Nanobody mutations at the interface with a HigA antidote protein

The target was a bacterial HigA family protein, the antidote of a toxin-antitoxin addiction module. The site was a surface of helices and connecting loops, with hydrophobic side chains flanked by acidic ones.

Target sequence: MSRPPTHPGEYIEETLEELNMSARELSLVLGVPTNRITEIVRGRRGITADTALRIGRWLGTGPDVWMNLQKTWELRTAEQDHGADIERSVRPREVAEADSPVYGT

The starting binder was a 124-residue nanobody (VHH): EVQLVESGGGLVQPGGSLRLSCAASGRTDSTLAMGWYRQAPGKGRELVAGILGRGDVTGYADSVKGRFTISRDNAKNTLYLQMNSLRPEDTAVYYCAFRAPVPGLGRPVLAPYWGQGTLVTVSS

A model of the two together, with the target as the first chain:
Amino acid sequence: MSRPPTHPGEYIEETLEELNMSARELSLVLGVPTNRITEIVRGRRGITADTALRIGRWLGTGPDVWMNLQKTWELRTAEQDHGADIERSVRPREVAEADSPVYGT
Amino acid sequence: EVQLVESGGGLVQPGGSLRLSCAASGRTDSTLAMGWYRQAPGKGRELVAGILGRGDVTGYADSVKGRFTISRDNAKNTLYLQMNSLRPEDTAVYYCAFRAPVPGLGRPVLAPYWGQGTLVTVSS
Repeated sequence: MSRPPTHPGEYIEETLEELNMSARELSLVLGVPTNRITEIVRGRRGITADTALRIGRWLGTGPDVWMNLQKTWELRTAEQDHGADIERSVRPREVAEADSPVYGT
Repeated sequence: EVQLVESGGGLVQPGGSLRLSCAASGRTDSTLAMGWYRQAPGKGRELVAGILGRGDVTGYADSVKGRFTISRDNAKNTLYLQMNSLRPEDTAVYYCAFRAPVPGLGRPVLAPYWGQGTLVTVSS
């Protein structure tokens, strides 16, 4: 079955481990509060555009890869949490006339 | 110590395609991010595409989205850039790069590692 989606903080944690760095050291390098980094690593905070720009410059990846990671996590999480309810309550435009209930007539 | 060797550049007409390769030798960390950059004549070096070390998440500069695809073969330590629908403004020297710690310092300091570059010329 589907795994939980990978939070962007897991990639940051792996980077810290690879570089033998603490969250505090990274926060100093990026010029952000330490709790921003620790909350991202723990999965309690997402990556904003500001954070993506800072990390992207530091690692040389650019910001887009970090924003895509955040977007993917958000979509996968919402699919797991709400996907079945959405499928039941929201019809595709092309199918709505064939499957829609007829009220009052 | 890491060495990067780019290849696959050349002369191509607008609308054509090229595939660039970057072979890495020496120690490369599998989780560190890599990227492709380019430098057009008279301009600064700009990011084209980035990839995270697992190879599963990619990103692109707006000017190349939908036309270029970055990929990585971790078994071969090789980074690729598939370039489709090439335009004259894509003419540049293309570099692969990653950042790795400089050994012997008290704190980790990341230094960029660049290849020699491969020239792509798009001209009719």

Residues are numbered sequentially along each chain, without an antibody scheme. All structures and outcomes came from computer prediction, and none was checked by experiment. Each design was made from, and compared with, the best one so far, called the reference. Mutations always refer to the binder.

The first design combined two CDR3 mutations, R to N at position 99 and P to K at position 108. R99 had hydrogen bonded to the backbone of target W58 and rested against target L59, while P108 lay against target M21. The design ranked far worse than the starting binder. No reliable pose emerged, so the loss could not be traced to either side chain.

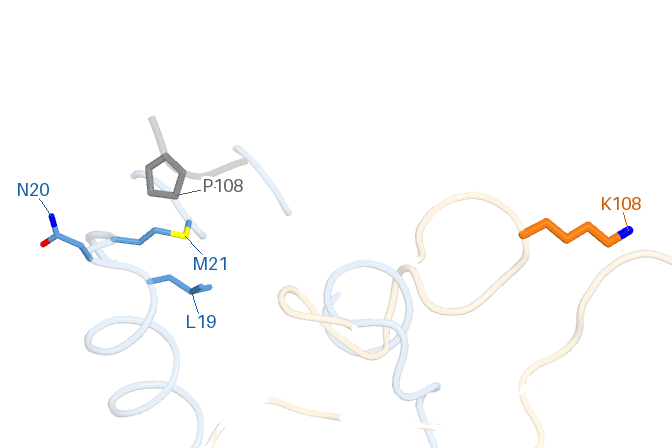
P to K at position 108, overlaid on the earlier pose near target L19, N20 and M21, with the old side chain gray, the new one orange and the target's residues blue. Each close-up shows one of several predicted models, with close polar atoms joined by dashes; the text counts only contacts that most of the models share.

The next mutation was G to S at position 59, in CDR2, where the glycine only grazed target D64, V65 and N68. Predicted affinity was lower, and the binder could not be placed with confidence. With the neighbouring binder residues T58 and Y60 hydrogen bonding to the target through their backbones, there may have been little room for a side chain.

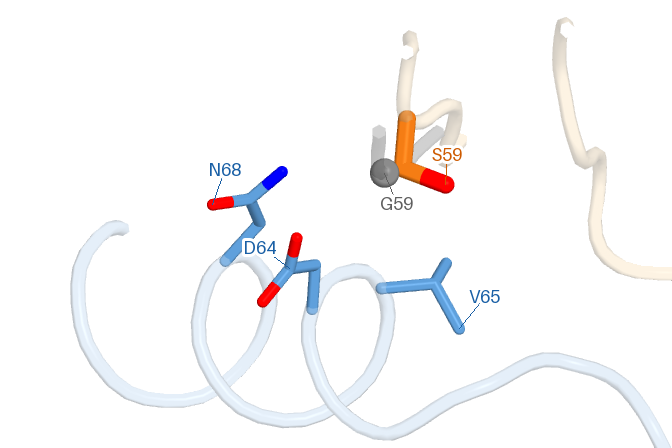
G to S at position 59, with target D64, V65 and N68.

S to G at position 30, in CDR1, was paired with A to T at position 100, in CDR3. S30 had brushed target E18, and A100 had no consistent contact. The pair was predicted to stabilize the complex and became the reference. Neither position gained a contact, but binder R107 formed a salt bridge with target E25, and P108 shifted from target M21 to L19. Binder D56 lost its hydrogen bond to target Y11, and binder L47 left target G62. The benefit may have come from a resettling of CDR3, though neither mutation could be credited alone.

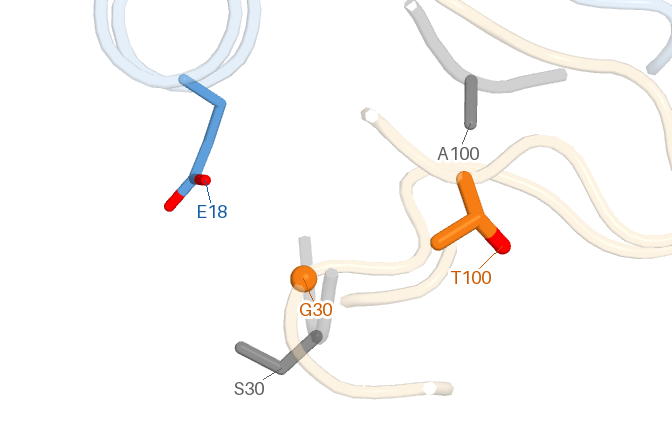
S to G at position 30 and A to T at position 100, with target E18.

On this reference, R to N at position 99 and P to K at position 108 were tried together again. Here R99 lay against target L59 and hydrogen bonded to its backbone, and P108 touched target L19. The design scored far below the reference. It again lacked a dependable pose, leaving no contacts to explain the drop.

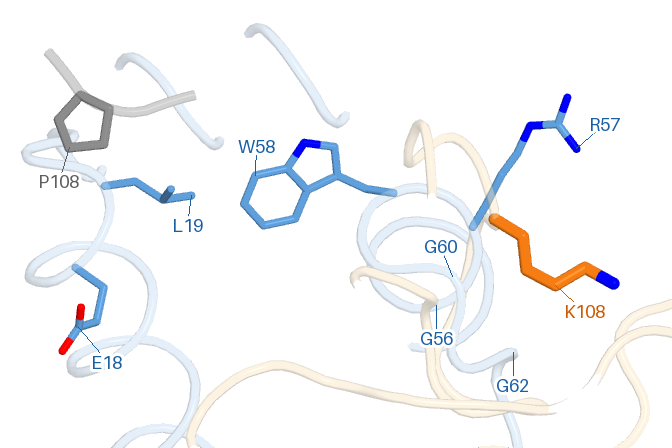
P to K at position 108, overlaid on the earlier pose, with target residues including E18, L19 and W58.

P to K at position 108 was then made alone, replacing the proline that sat against target L19. The modelled interaction got stronger, and the lysine was carried forward. K108 kept the L19 contact and added a salt bridge with target E18. Binder P101 also reached E18, and L47 returned to target G62. Lysine probably suited this spot because its hydrocarbon stem could lie along the leucine while its charged tip met the glutamate. The preceding loss therefore seemed to stem from N99 or from the combination.

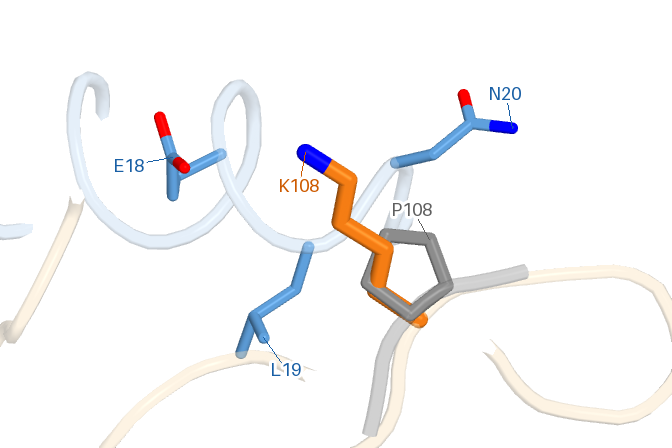
P to K at position 108, with target E18, L19 and N20.

Two further CDR3 mutations followed, P to A at position 101 and L to G at position 105. P101 had leaned on target E18 and L19, whereas L105 had no lasting contact. This design ranked better and became the reference. A101 touched only E18, G105 stayed clear of the target, and binder L110 gained a contact with target L59. A more flexible loop may have let L110 settle further into the hydrophobic patch, but the two mutations were not tested separately.

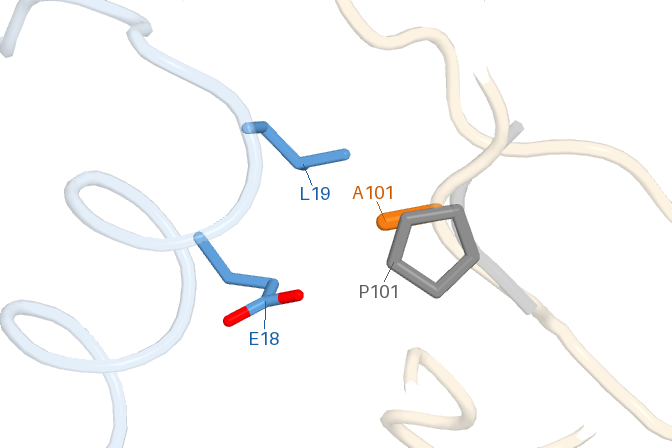
P to A at position 101, with target E18 and L19.

V to R at position 57, in CDR2, came with R to G at position 99. V57 had nestled among target Y11, V65 and L69, and R99 lay against target L59. Predicted affinity was far lower, with no trustworthy pose. A long, charged arginine was probably a poor match for that hydrophobic cluster, although removing the side chain at 99 could also have contributed.

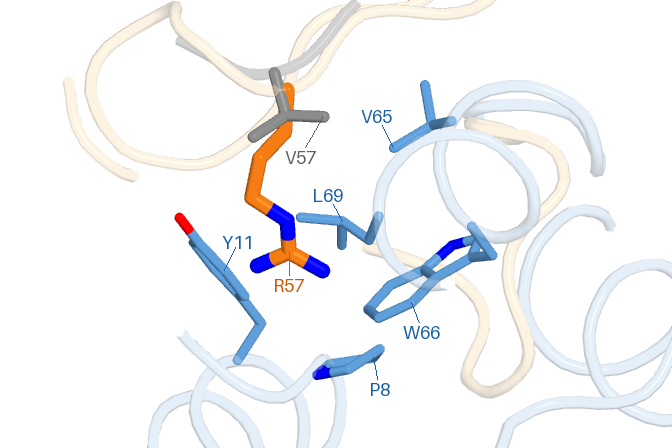
V to R at position 57, overlaid on the earlier pose, with target residues including Y11, V65 and L69.

Next, R to N at position 99 was made by itself, removing the arginine that rested on target L59. The design scored level with the reference and was not kept. N99 hydrogen bonded to the L59 backbone and binder L32 gained a contact with L59, while binder Y37 stopped packing against target G60. These changes appeared to cancel out. Since N99 now coexisted with K108, its effect seemed to depend on the rest of the loop, which had changed at 101 and 105.

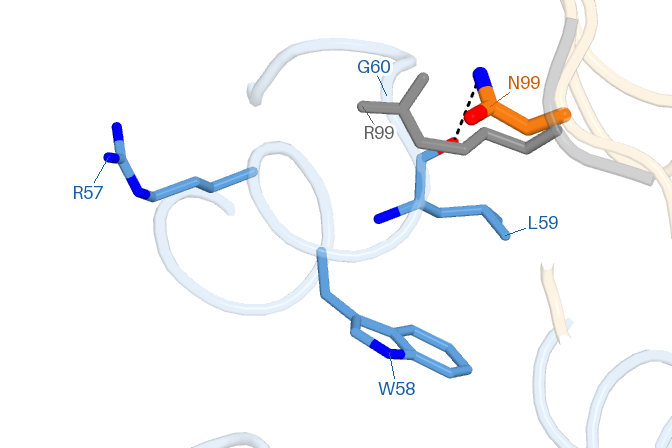
R to N at position 99, with target R57, W58, L59 and G60.

Another design joined R to N at position 99 with G to V at position 104, in CDR3. R99 had its contact with target L59, and G104 had no regular partner. Predicted affinity was essentially unchanged, so the reference stayed. The contacts shifted just as they had with N99 alone. V104 did not engage the target, which likely explained why it added nothing.

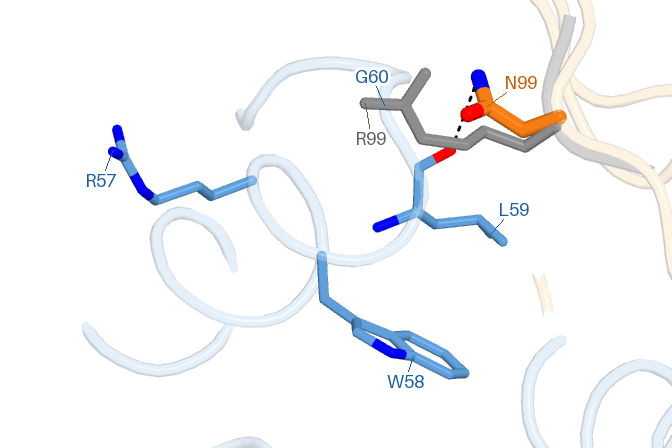
R to N at position 99 in the design carrying V104, with target R57, W58, L59 and G60.

A to Y at position 101 replaced a small residue that touched target E18. The mutation was predicted to destabilize the complex. Y101 hydrogen bonded to target T15 and lay against E18 and L19, and a few contacts appeared elsewhere. In CDR1, however, binder L32 gave up E18 and L19 for target L59, and binder A33 lost L59. The bulky ring probably won its contacts by displacing CDR1.

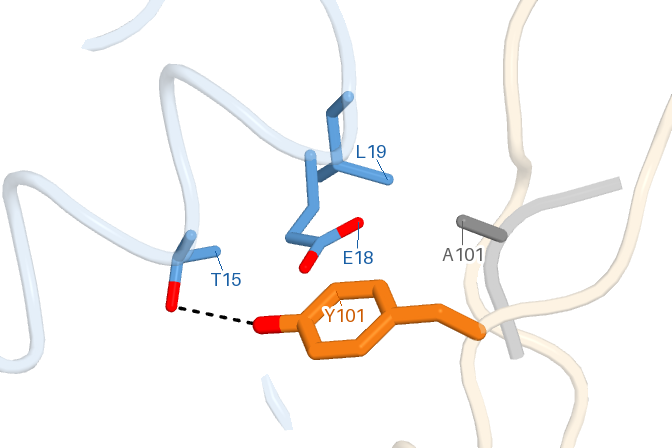
A to Y at position 101, with target T15, E18 and L19.

G to D at position 30 was combined with L to D at position 110. G30 had only skimmed target E18, while L110, in CDR3, sat against target L19, W58 and L59. The modelled interaction got much weaker. D30 placed a negative charge close to E18, and D110 held no stable contact. Binder K108 lost both its salt bridge and its L19 contact, and R54 no longer packed against target E14. Charge repulsion and the loss of a hydrophobic anchor were both plausible causes.

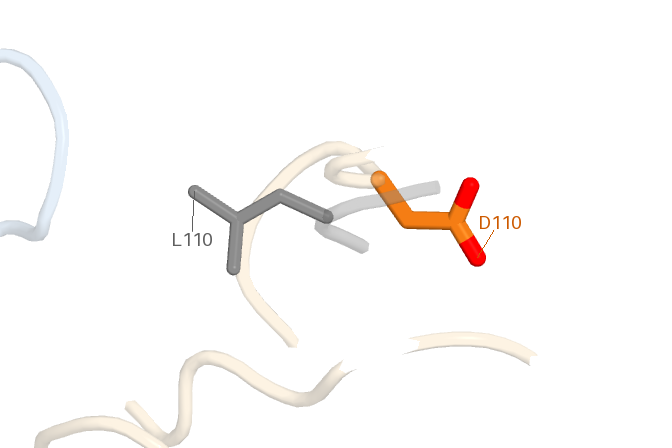
L to D at position 110, with the old binder overlaid on the new pose and no target residue near enough to draw.

Three mutations were then made together: G to V at position 53 and V to I at position 57, both in CDR2, and R to N at position 99. G53 had no persistent contact, V57 touched target Y11, V65 and L69, and R99 touched target L59. The design scored above the reference and replaced it. V53 stayed off the target, I57 kept V65 and L69 but not Y11, and binder L52 gained target T61. N99 brought the same backbone hydrogen bond and the same shifts at L32 and Y37 as before. Because N99 alone had been neutral, the gain probably involved one or both CDR2 mutations, perhaps through a better seating of that loop.

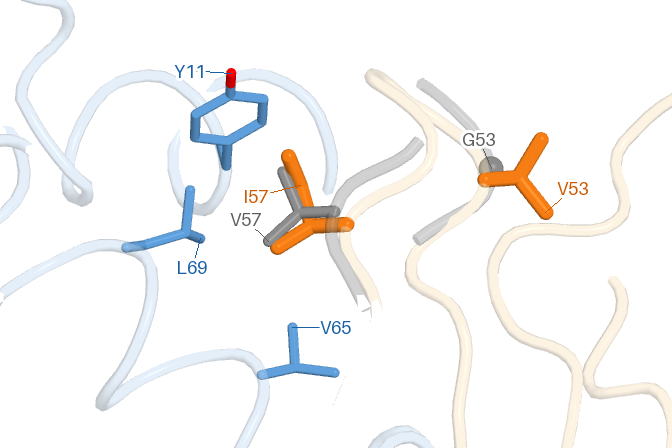
V to I at position 57 and G to V at position 53, with target Y11, V65 and L69.

A to L at position 33, in CDR1, was tested with I to T at position 51, in CDR2. A33 had rested on target L59, and I51 made only glancing contact with target T61. The design ranked far worse. L33 reached both L59 and T61, while T51 lost touch with the target. Binder L32 moved from L59 toward target T15, L52 lost T61 and L47 lost target G62, though I57 gained target N68. The larger leucine may have crowded its neighbours, or the threonine may have weakened the support under CDR2.

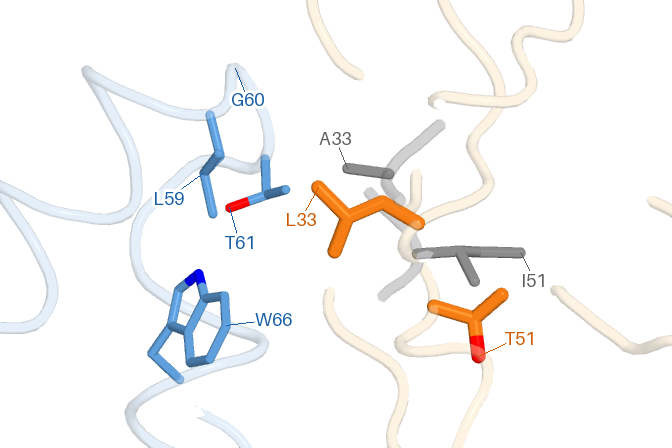
A to L at position 33 and I to T at position 51, with target L59, G60, T61 and W66.

The following design carried G to D at position 50 and L to F at position 52 in CDR2, plus R to N at position 107 in CDR3. G50 had lightly touched target T61 and V65, and L52 fitted among target Y11, T61, V65 and W66. R107 had a salt bridge with target E25 and a hydrogen bond to the backbone of target N20. Predicted affinity was much lower, and the pose was uncertain. Burying a charge, overfilling a hydrophobic pocket and losing a salt bridge could each have been responsible.

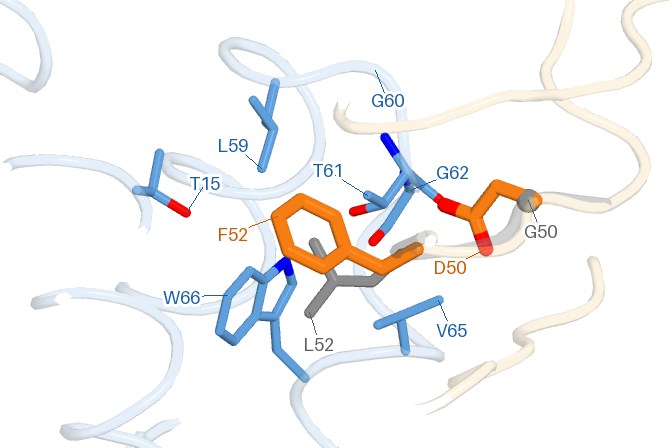
L to F at position 52 and G to D at position 50, overlaid on the earlier pose, with target residues including T61, V65 and W66.

L to Y at position 110 changed the leucine that now lay against target W58 and L59. This single mutation was predicted to destabilize the complex greatly. Y110 touched target L19 and L59 but not W58. Binder A33 lost L59 and L47 lost target G62, and a new salt bridge between binder R54 and target E10 did not compensate. Together with the aspartate result, this suggested that the patch preferred a nonpolar side chain of leucine's size and shape.

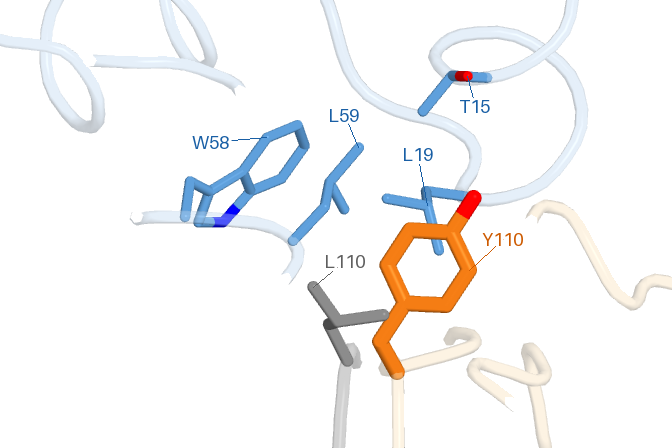
L to Y at position 110, with target T15, L19, W58 and L59.

G to N at position 50 was paired with I to R at position 51. Both old residues had grazed target T61, and G50 also grazed target V65. The design scored far below the reference. N50 hydrogen bonded to the T61 backbone and touched V65, while R51 found no steady partner. Binder R54 and I57 gained contacts, but L32 lost target L19 and L59, and A33 lost L59. A side chain at 50 may have tilted the binder and lifted CDR1 away, or arginine may have disturbed the packing beneath CDR2.

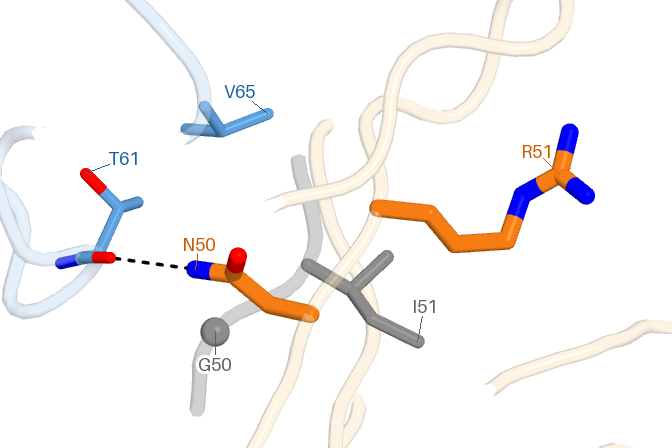
G to N at position 50 and I to R at position 51, with target T61 and V65.

L to M at position 52, G to D at position 59 and L to T at position 110 were introduced together. L52 had contacted target Y11, T61, V65 and W66, G59 had brushed target D64, V65 and N68, and L110 had rested on target W58 and L59. The modelled interaction got far weaker, and no convincing pose was found. The design altered two hydrophobic anchors and put an acid near target D64, at a position where even serine had ranked worse, so any of the three could have mattered.

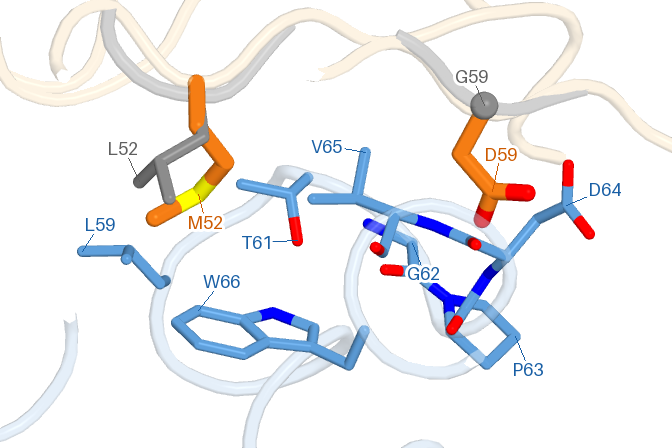
L to M at position 52 and G to D at position 59, overlaid on the earlier pose, with target residues including T61, D64, V65 and W66.

The best design overall was the one that added V53, I57 and N99 to the retained G30, T100, A101, G105 and K108. It ranked far better than the starting binder and had a confidently predicted interface.

Its sequence was: EVQLVESGGGLVQPGGSLRLSCAASGRTDGTLAMGWYRQAPGKGRELVAGILVRGDITGYADSVKGRFTISRDNAKNTLYLQMNSLRPEDTAVYYCAFNTAVPGGGRKVLAPYWGQGTLVTVSS

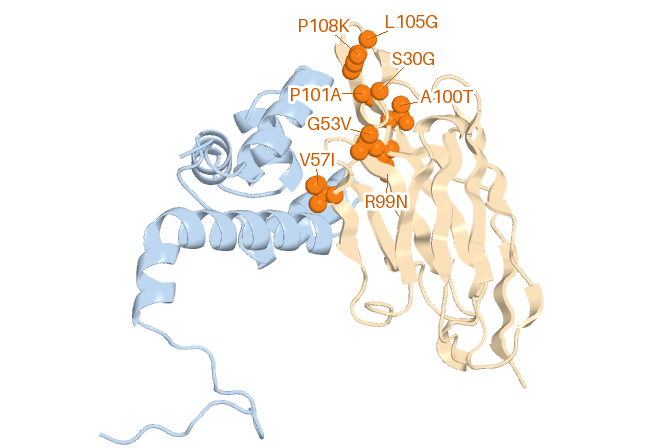
The whole final complex, with the target pale blue, the binder pale orange and the side chains that differ from the start as orange spheres.

The predictions favored medium-sized aliphatic side chains on two hydrophobic patches of the target. Binder L52 and I57 covered the patch around target Y11, V65, W66 and L69, while binder L32, A33 and L110 covered the one formed by target L19, W58 and L59. Around these, positive residues met the target's acids: binder R54 with E14, K65 with D64, R107 with E25 and K108 with E18. Of those, only K108 was tested in isolation. Hydrogen bonds involving backbone atoms completed the interface, from binder Y37, T58, Y60 and N99 to target G60, N68, D64 and L59, respectively.

The predictions also favored keeping glycine at binder positions 50 and 59, small residues at 33 and 101, and isoleucine at 51, although the evidence for 33, 50 and 51 came only from combined mutations. They argued against acids near target E18 or D64, charges on the hydrophobic patches, and aromatic rings at 101 or 110. New contacts were generally not favored when they came at the expense of CDR1's hold on the target.